A binder for this site on a Rhizobium aminoglycoside phosphotransferase family protein faces a mixed surface: helices carrying aliphatic and aromatic side chains, bordered by arginines and aspartate-rich loops. Covering nonpolar groups is generally favorable, but stripping water from a charge is costly unless it finds a partner.

The target sequence: MESEFPLSGGRVSKGVVRVGDTVRRPPTFNSPFVHKLLQHLTALNFDAAPRSNGCDEFGRDVFSYIGGEVPGDLSWHSDDVLIDAARLIRRYHDMTEGLVASAAARGLGLEVVCHNDLSPCNFVFRLGRPMAIIDFDSASPGPRLHDLGYAAWTWLDLGDDDIELIYSCVG

The starting design, a 65-residue minibinder: MKKKKSKKSRRQNKIFKRILRKFIRRYLLGYVNSEEAEKEFKELIEKYADDPAIKKFFELLLDED

Predicted starting complex, target first:
């Protein structure tokens, strides 16, 4: 019934569209875990991530849409923006500890649910500040340091000098 | 690309970026385990990071409250 619109900016992805206040994404092998993760965050009142709304009639994953700006290109980040991003990542990590709190997980060095792609293009900005994290398709349990490596690589511009590779948020 | 010449933000980032990049590659390639890596990483930040915002960025992600 409702119209489907392509996403724009840094979040353009094959098969991904907006329908009203939702995003529809093709399912992946990781979809069951992503839904579990987002439902866990919703249950803890973590409002800086999408909510899981299950699947639609065509089998696509349905997540809530978070309005704002998602970077699609190179941006220099002020000190305040870097600090805000770190605070948001830390809140997210802390909220996921309960999903990996077992003796087996500790023996494997699993501390949190890593997002595994904490680049600026997976953050929603409002009034120039990062306020939410999106695109959890790659999420998996892991050590905090692994996500920090990805965040440092992209937020501090540590990658190679190919500007398209550094700032591309679509594969 | 237009540049703002700030000794604090751009020069520190270039030198620190090279050292940090090498460390992250070693960690991602599995040459350092997570426990050992965190210790080495904190020492690297202490020794080479002069930018307070970059130091705070990493403190927020790793330090216990």
């Amino acid at each position: 019934m409702e119209s489907e619109f392509p996403l724009s900016g840094g979040r353009v992805s094959k098969g991904v569209v907006r329908v009203g206040d939702t995003v529809r994404r093709p399912p992946t092998f990781n979809s069951p875990f992503v839904h579990k993760l987002l439902q866990h965050l919703t249950a803890l009142n973590f409002d800086a991530a999408p909510r899981s709304n299950g699947c639609d009639e065509f089998g696509r994953d349905v997540f809530s849409y978070i309005g704002g700006e998602v970077p699609g290109d190179l941006s220099w980040h002020s000190d305040d923006v870097l600090i805000d991003a770190a605070r948001l990542i830390r809140r997210y990590h802390d909220m996921t500890e309960g999903l990996v709190a077992s003796a087996a997980a500790r023996g494997l060095g699993l501390e949190v649910v890593c997002h595994n792609d904490l680049s600026p293009c997976n953050f929603v900005f409002r009034l120039g500040r990062p306020m939410a994290i999106i695109d959890f398709d790659s999420a998996s349990p892991g050590p905090r340091l692994h996500d920090l490596g990805y965040a440092a690589w992209t937020w501090l511009d540590l990658g190679d000098d190919d500007i398209e590779l550094i700032y591309s948020c679509v594969g | 690309m237009k540049k703002k010449k700030s000794k604090k933000s751009r020069r520190q980032n270039k030198i620190f970026k090279r050292i940090l990049r090498k460390f992250i590659r070693r960690y991602l390639l599995g040459y350092v385990n997570s426990e050992e890596a965190e210790k080495e990483f904190k020492e690297l930040i202490e020794k080479y990071a002069d930018d307070p915002a970059i130091k705070k960025f990493f403190e927020l992600l790793l330090d216990e409250d």

All structures and outcomes here come from computation, not experiment. Each candidate makes its swaps in the template, the best design so far.

## Candidate 1

For the R21Y/E38I variant, predicted affinity falls relative to the template. Binder Arg21, in helix 2, lies against target Trp153 and Leu158 and hydrogen-bonds to the Leu158 backbone; tyrosine keeps only the Trp153 contact. In helix 3, Ile38 removes a negative charge near target Glu111, apparently too little to compensate.

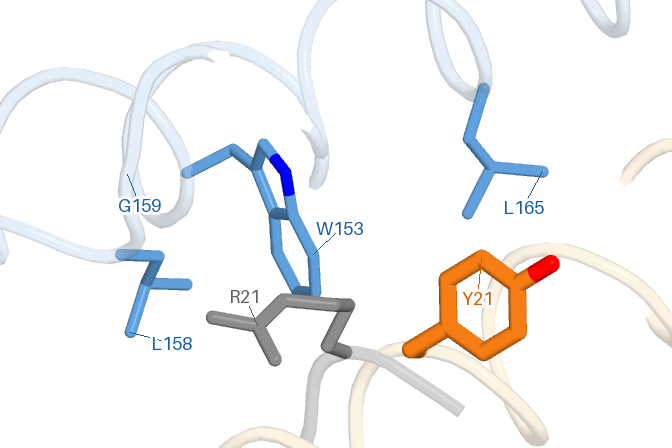
R21Y, with the old side chain gray, the new one orange, and target Trp153, Leu158, Gly159 and Leu165 blue. These views use one predicted model apiece and draw its polar contacts as dashes; the text goes by what most predictions agree on, which may be fewer bonds.

## Candidate 2

With R10K/K17P/L62K, modelled binding deteriorates sharply, and no reliable pose emerges. In the template, binder Lys17 rests on target Leu158 and binder Leu62 on target Leu148, while position 10 has no steady partner. Proline within helix 2 or a charge against leucine could each be responsible.

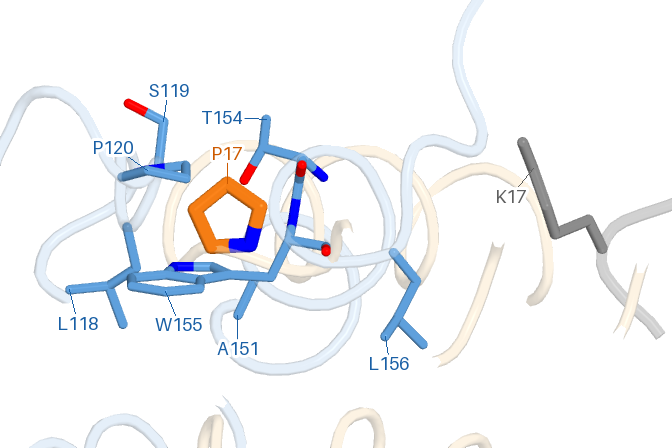
K17P overlaid on the template's pose, with target Thr154, Trp155 and Leu156.

## Candidate 3

Y27L/A37E/L61F is expected to lower affinity. The binder shifts: its Leu27 keeps target Leu145 but loses His146, and its Glu37 and Phe41 are off Leu145. Binder Phe61 meets the same residues as the leucine did. Poorer coverage around target Leu145 may outweigh the gains elsewhere, including a salt bridge to target Asp160.

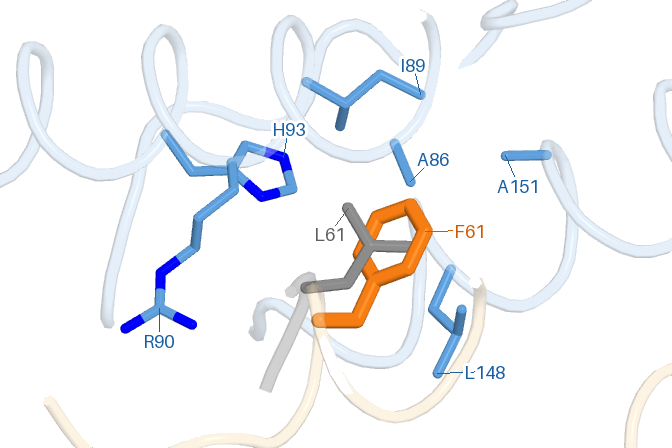
L61F with target Ala86, Ile89 and Leu148.

## Candidate 4

Grafting E38T/L60F onto the template loosens its predicted grip. In helix 4, Phe60 trades target Ala86 for Ile83 while keeping Arg87 and Arg90, so the ring may fit less snugly. Binder Thr38 removes the like-charge pairing with target Glu111, again without a net gain.

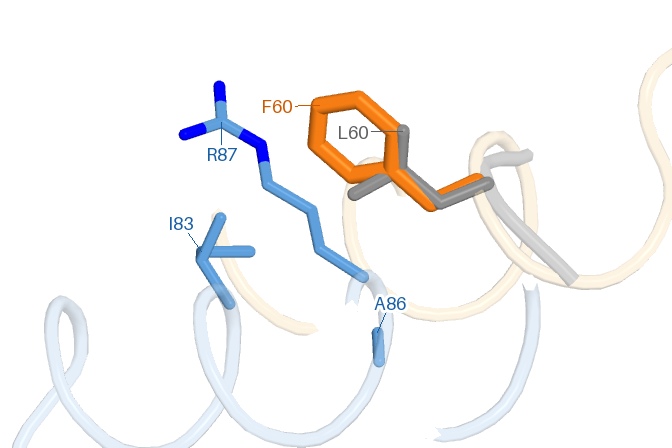
L60F with target Ile83, Ala86 and Arg87.

## Candidate 5

For K17V/Y27D, computed affinity falls steeply. Binder Asp27 gives up the tyrosine's contacts with target Leu145 and His146, and the short Val17 only grazes target Trp153 and Leu158. The pose shifts, costing binder Leu20 its packing and Arg21 its hydrogen bond, as though helix 2 has loosened along its length.

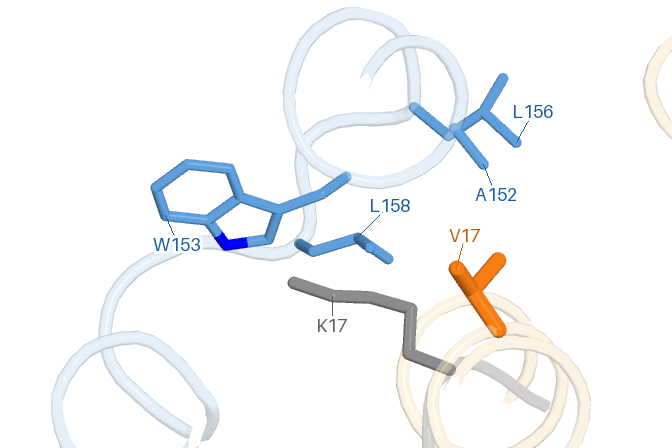
K17V with target Trp153 and Leu158, the old binder overlaid on the new pose.

## Candidate 6

With R10Y/Y27Q/L60A, predicted binding deteriorates badly, leaving no dependable placement. Binder Arg10 has no steady contact to lose, so the likelier causes are removing the Tyr27 ring and shortening the binder's Leu60, which covers target Ala86 and Arg87.

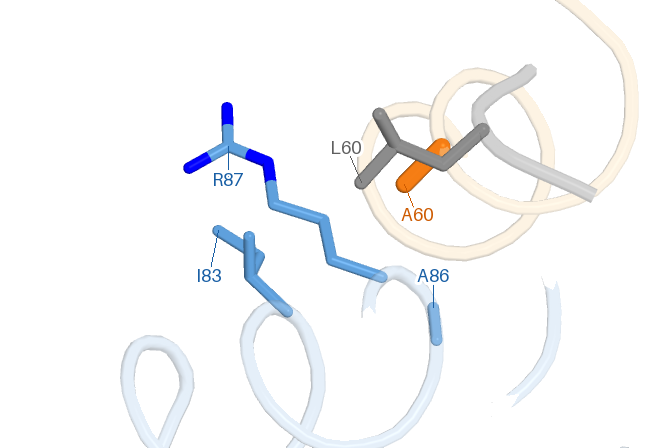
L60A with target Ile83, Ala86 and Arg87.

## Candidate 7

R25L/F58Q is expected to lower affinity greatly, and the binder's position becomes uncertain. Its Arg25 only brushes target Trp153, whereas its Phe58, in helix 4, sits against target Leu148, Ala152 and Leu156. A polar amide probably suits that greasy patch poorly.

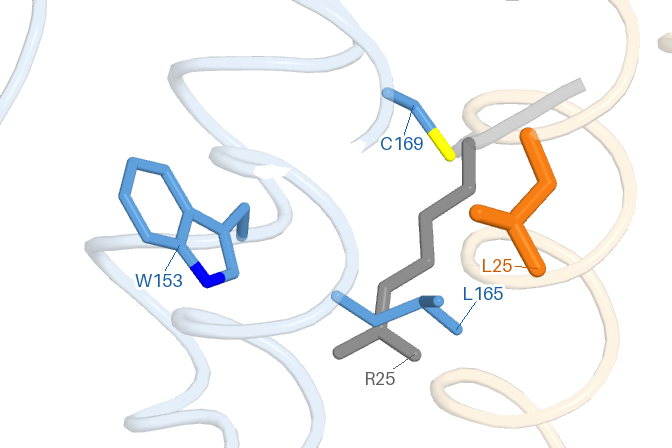
R25L with target Trp153, Leu165 and Cys169.

## Candidate 8

Adding Y27Q/A53E/L62A severely loosens the modelled grip, with no trustworthy pose. Judging from the template, the swaps withdraw packing from target Leu145, His146 and Leu148 and place binder Glu53 beside target Asp79. Any of these could hurt.

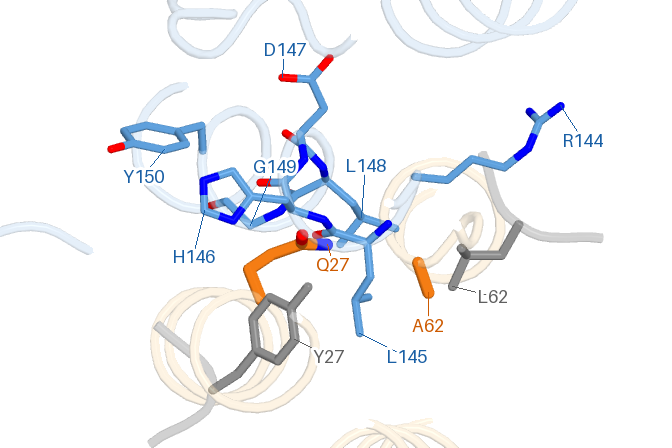
Y27Q/L62A overlaid on the template's pose, with target Leu145, His146 and Leu148.

## Candidate 9

For R21K/L61I, predicted affinity rises, and this becomes the template. Binder Lys21 preserves the arginine's packing and hydrogen bond and also reaches target Asp160. Binder Ile61 retains target Ala86, Ile89 and Leu148. Elsewhere, binder Phe23 meets target Leu145 and binder Arg25 pairs with target Asp162. These conservative swaps seem to refine the fit, though their shares cannot be separated.

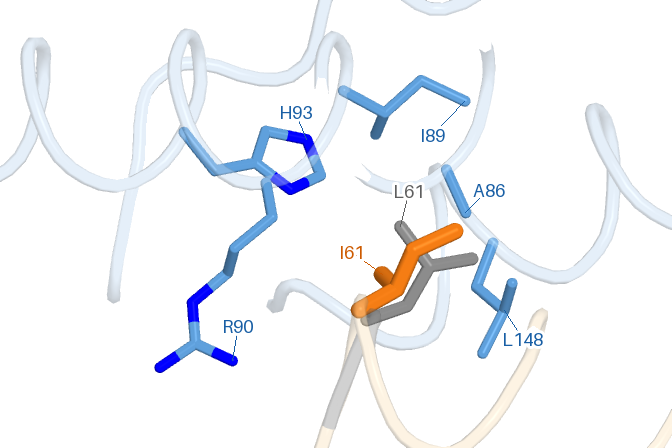
L61I with target Ala86, Ile89 and Leu148.

## Candidate 10

With Y27L/F41M/L62I, computed binding deteriorates sharply, and no convincing complex forms. The original residues converge on target Leu145 from three binder helices, the latter two also touching Leu148. All the replacements are hydrophobic, which suggests that shape matters here too.

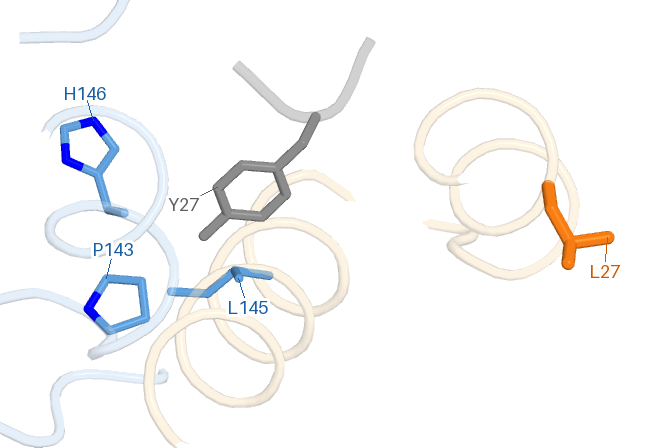
Y27L overlaid on the template's pose, with target Pro143, Leu145 and His146.

## Candidate 11

K3R/Y27F/F58Y is expected to weaken binding greatly, leaving the pose unresolved. Binder Lys3 hardly touches the target, so suspicion falls on two hydroxyls: one removed from binder position 27, and one added at 58, facing nonpolar target side chains. The template's contacts do not show why the first would matter.

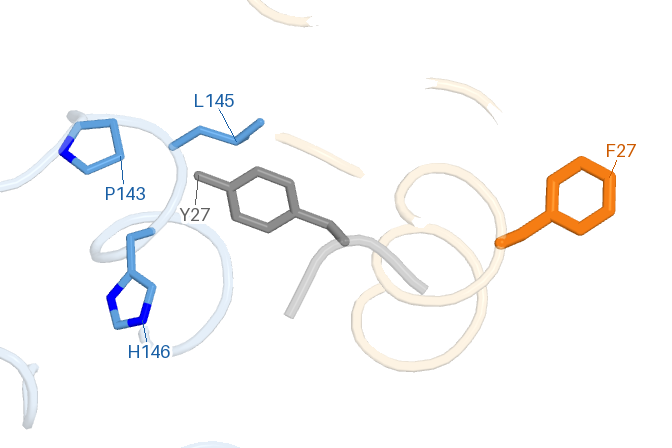
Y27F overlaid on the template's pose, with target Pro143, Leu145 and His146.

## Candidate 12

Grafting K5H/Y27M/K56L onto the template greatly loosens its predicted grip, with no reliable placement. Binder Lys5 has no steady partner, and Lys56 leans on target Ile83, which leucine could plausibly do too. Flexible methionine may be a poor substitute for the flat ring against target Leu145 and His146.

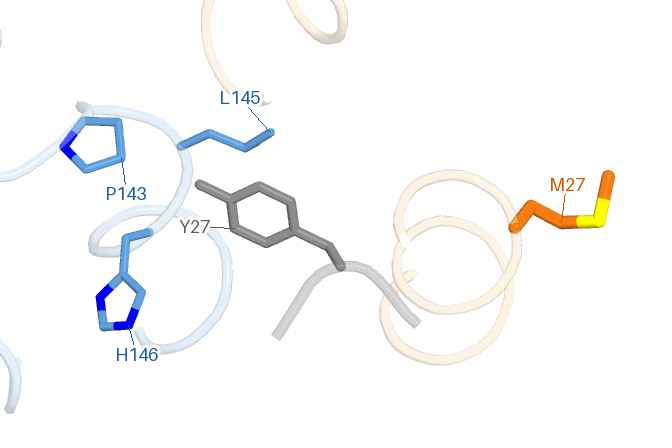
Y27M overlaid on the template's pose, with target Pro143, Leu145 and His146.

## Candidate 13

For L28F/S34N/D63K, modelled affinity rises, and all three swaps carry forward. In helix 2, Phe28 keeps target His146 and exchanges Ile166 and Tyr167 for Gly149 and Tyr150; glycine plausibly leaves room for a ring. Binder Asn34 picks up target Pro143.

In the binder's tail, Lys63 loses a backbone hydrogen bond to target Arg90 but lies along Arg90 and Arg144 and forms a salt bridge with target Glu97. That pairing may offset the repulsion from Arg144.

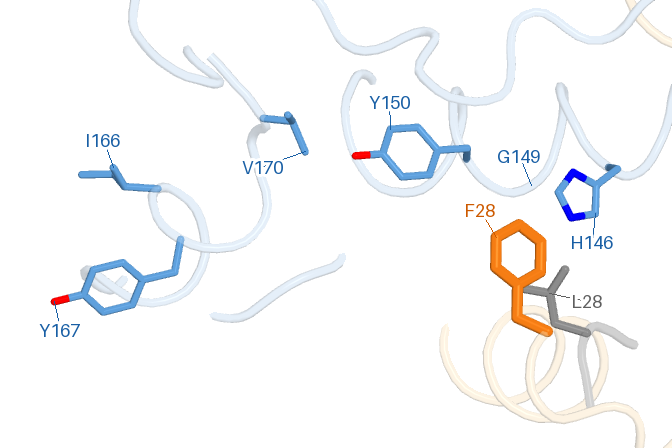
L28F with target His146, Gly149 and Tyr150.

## Candidate 14

With S6N/K8W/Q12M, predicted binding improves, giving a new template. Three N-terminal positions without steady contacts now engage. Binder Trp8, in helix 1, nestles against target Leu74, His77, Leu82 and Leu156 and hydrogen-bonds to Asp79. Binder Asn6 bonds to the backbone of target Trp155, and binder Met12 covers target Leu156 and Leu158.

The binder's Lys7 and Arg11 also gain salt bridges to target Asp79. The benefit probably reflects this wider interface as a whole.

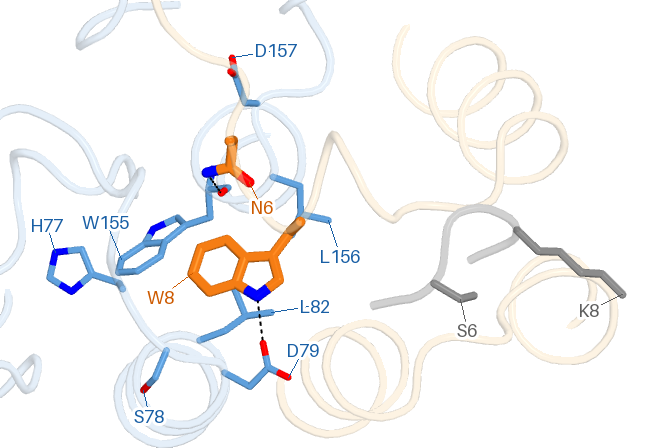
S6N/K8W with target His77, Asp79, Leu82 and Trp155, the old binder overlaid on the new pose.

## Candidate 15

K5R/Y27L is expected to lower affinity steeply, and the pose is no longer dependable. Arginine preserves the binder's positive charge beside target Asp160, so losing the tyrosine over target Leu145 and His146 is the likelier cause.

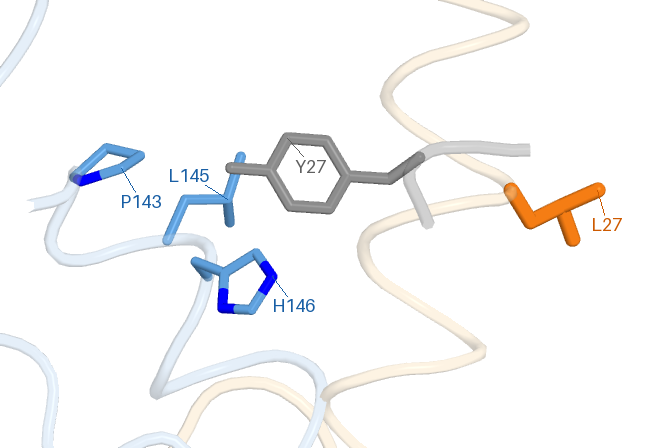
Y27L overlaid on the template's pose, with target Pro143, Leu145 and His146.

## Candidate 16

Adding K5R/A53V leaves the computed grip about unchanged, and the template stays. Binder Arg5 forms salt bridges with target Asp157 and Asp160 and bonds to the Gly159 backbone, while binder Val53 adds target Ile83. These contacts bring no clear gain, perhaps because water competes for the charges. Tolerance of K5R here further implicates Y27L in the previous candidate.

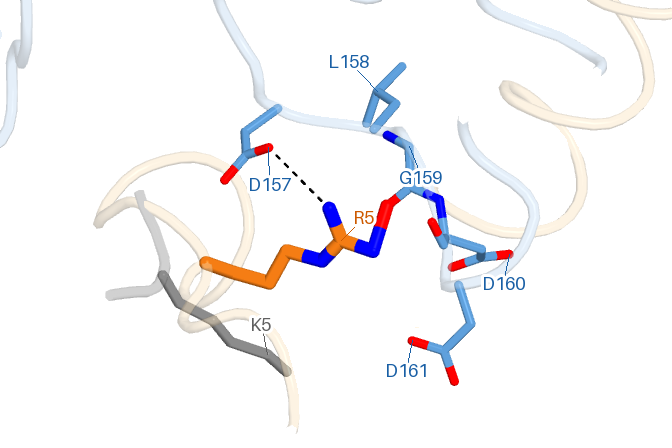
K5R with target Asp157, Gly159 and Asp160.

## Candidate 17

For K7R/F57L/L60I, predicted affinity falls. Binder Phe57 spans target Leu82, Ala86, Ala151, Ala152 and Trp155, whereas the smaller leucine reaches only Ala86 and Leu156. Binder Arg7 loses the salt bridge to target Asp79. Broader packing by binder Ile60 apparently cannot make up the difference.

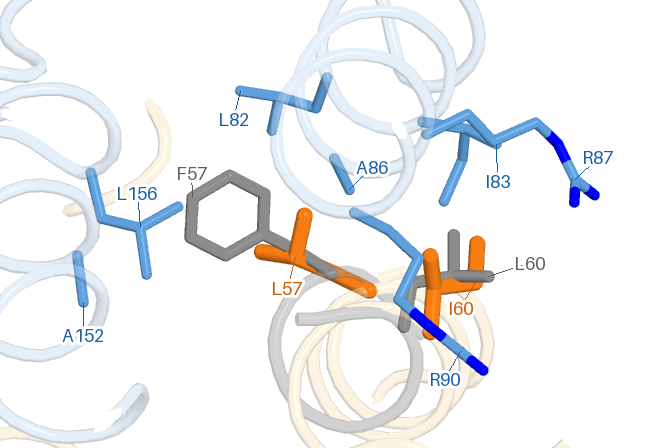
F57L/L60I with target Leu82, Ile83, Ala86 and Leu156.

## Candidate 18

With R25K/F28Y/A37L, modelled binding deteriorates. Binder Lys25 keeps the arginine's contacts, and Leu37, like alanine, only skims target Leu145. Binder Tyr28, however, leaves target His146 and Gly149 and just grazes Tyr150, suggesting that its hydroxyl is hard to accommodate.

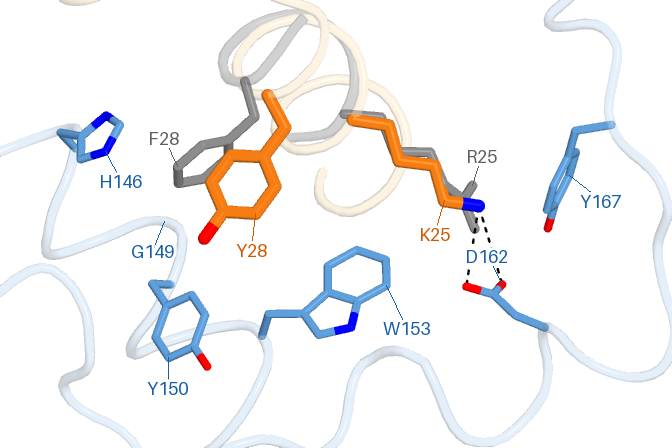
R25K/F28Y with target His146, Gly149, Tyr150, Trp153 and Asp162.

## What the target wants

The best design is candidate 14, which carries S6N/K8W/Q12M/R21K/L28F/S34N/L61I/D63K and is predicted to bind far better than the start.

Its sequence: MKKKKNKWSRRMNKIFKRILKKFIRRYFLGYVNNEEAEKEFKELIEKYADDPAIKKFFELILKED

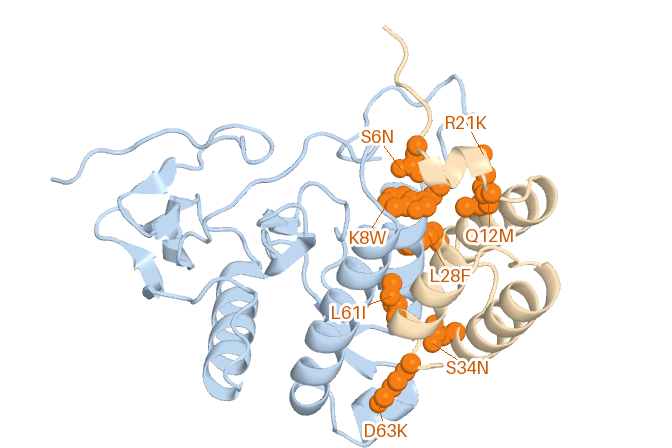
The final complex, with the target pale blue, the binder pale orange and side chains that differ from the start as orange spheres.

The predictions favor a closely fitted nonpolar center. Binder Phe41, Phe57 and Phe58, with aliphatic residues at 60 to 62, cover the target helices around Ala86 and Leu148, while binder Tyr27 and Phe28 cover target Leu145, His146, Gly149 and Tyr150. Every candidate replacing Tyr27 fares worse, although always alongside other swaps.

Around that center, they favor an engaged N-terminus with Asn6, Trp8 and Met12, and positive side chains at binder positions 7, 11, 17, 21, 25 and 63 facing target carboxylates. Extra salt bridges do not guarantee a gain. With the caution that swaps come in groups, the predictions argue against proline in helix 2, polar or truncated side chains in the center, hydroxyls at binder positions 28 and 58, and trading the interface's aromatic rings for aliphatic chains.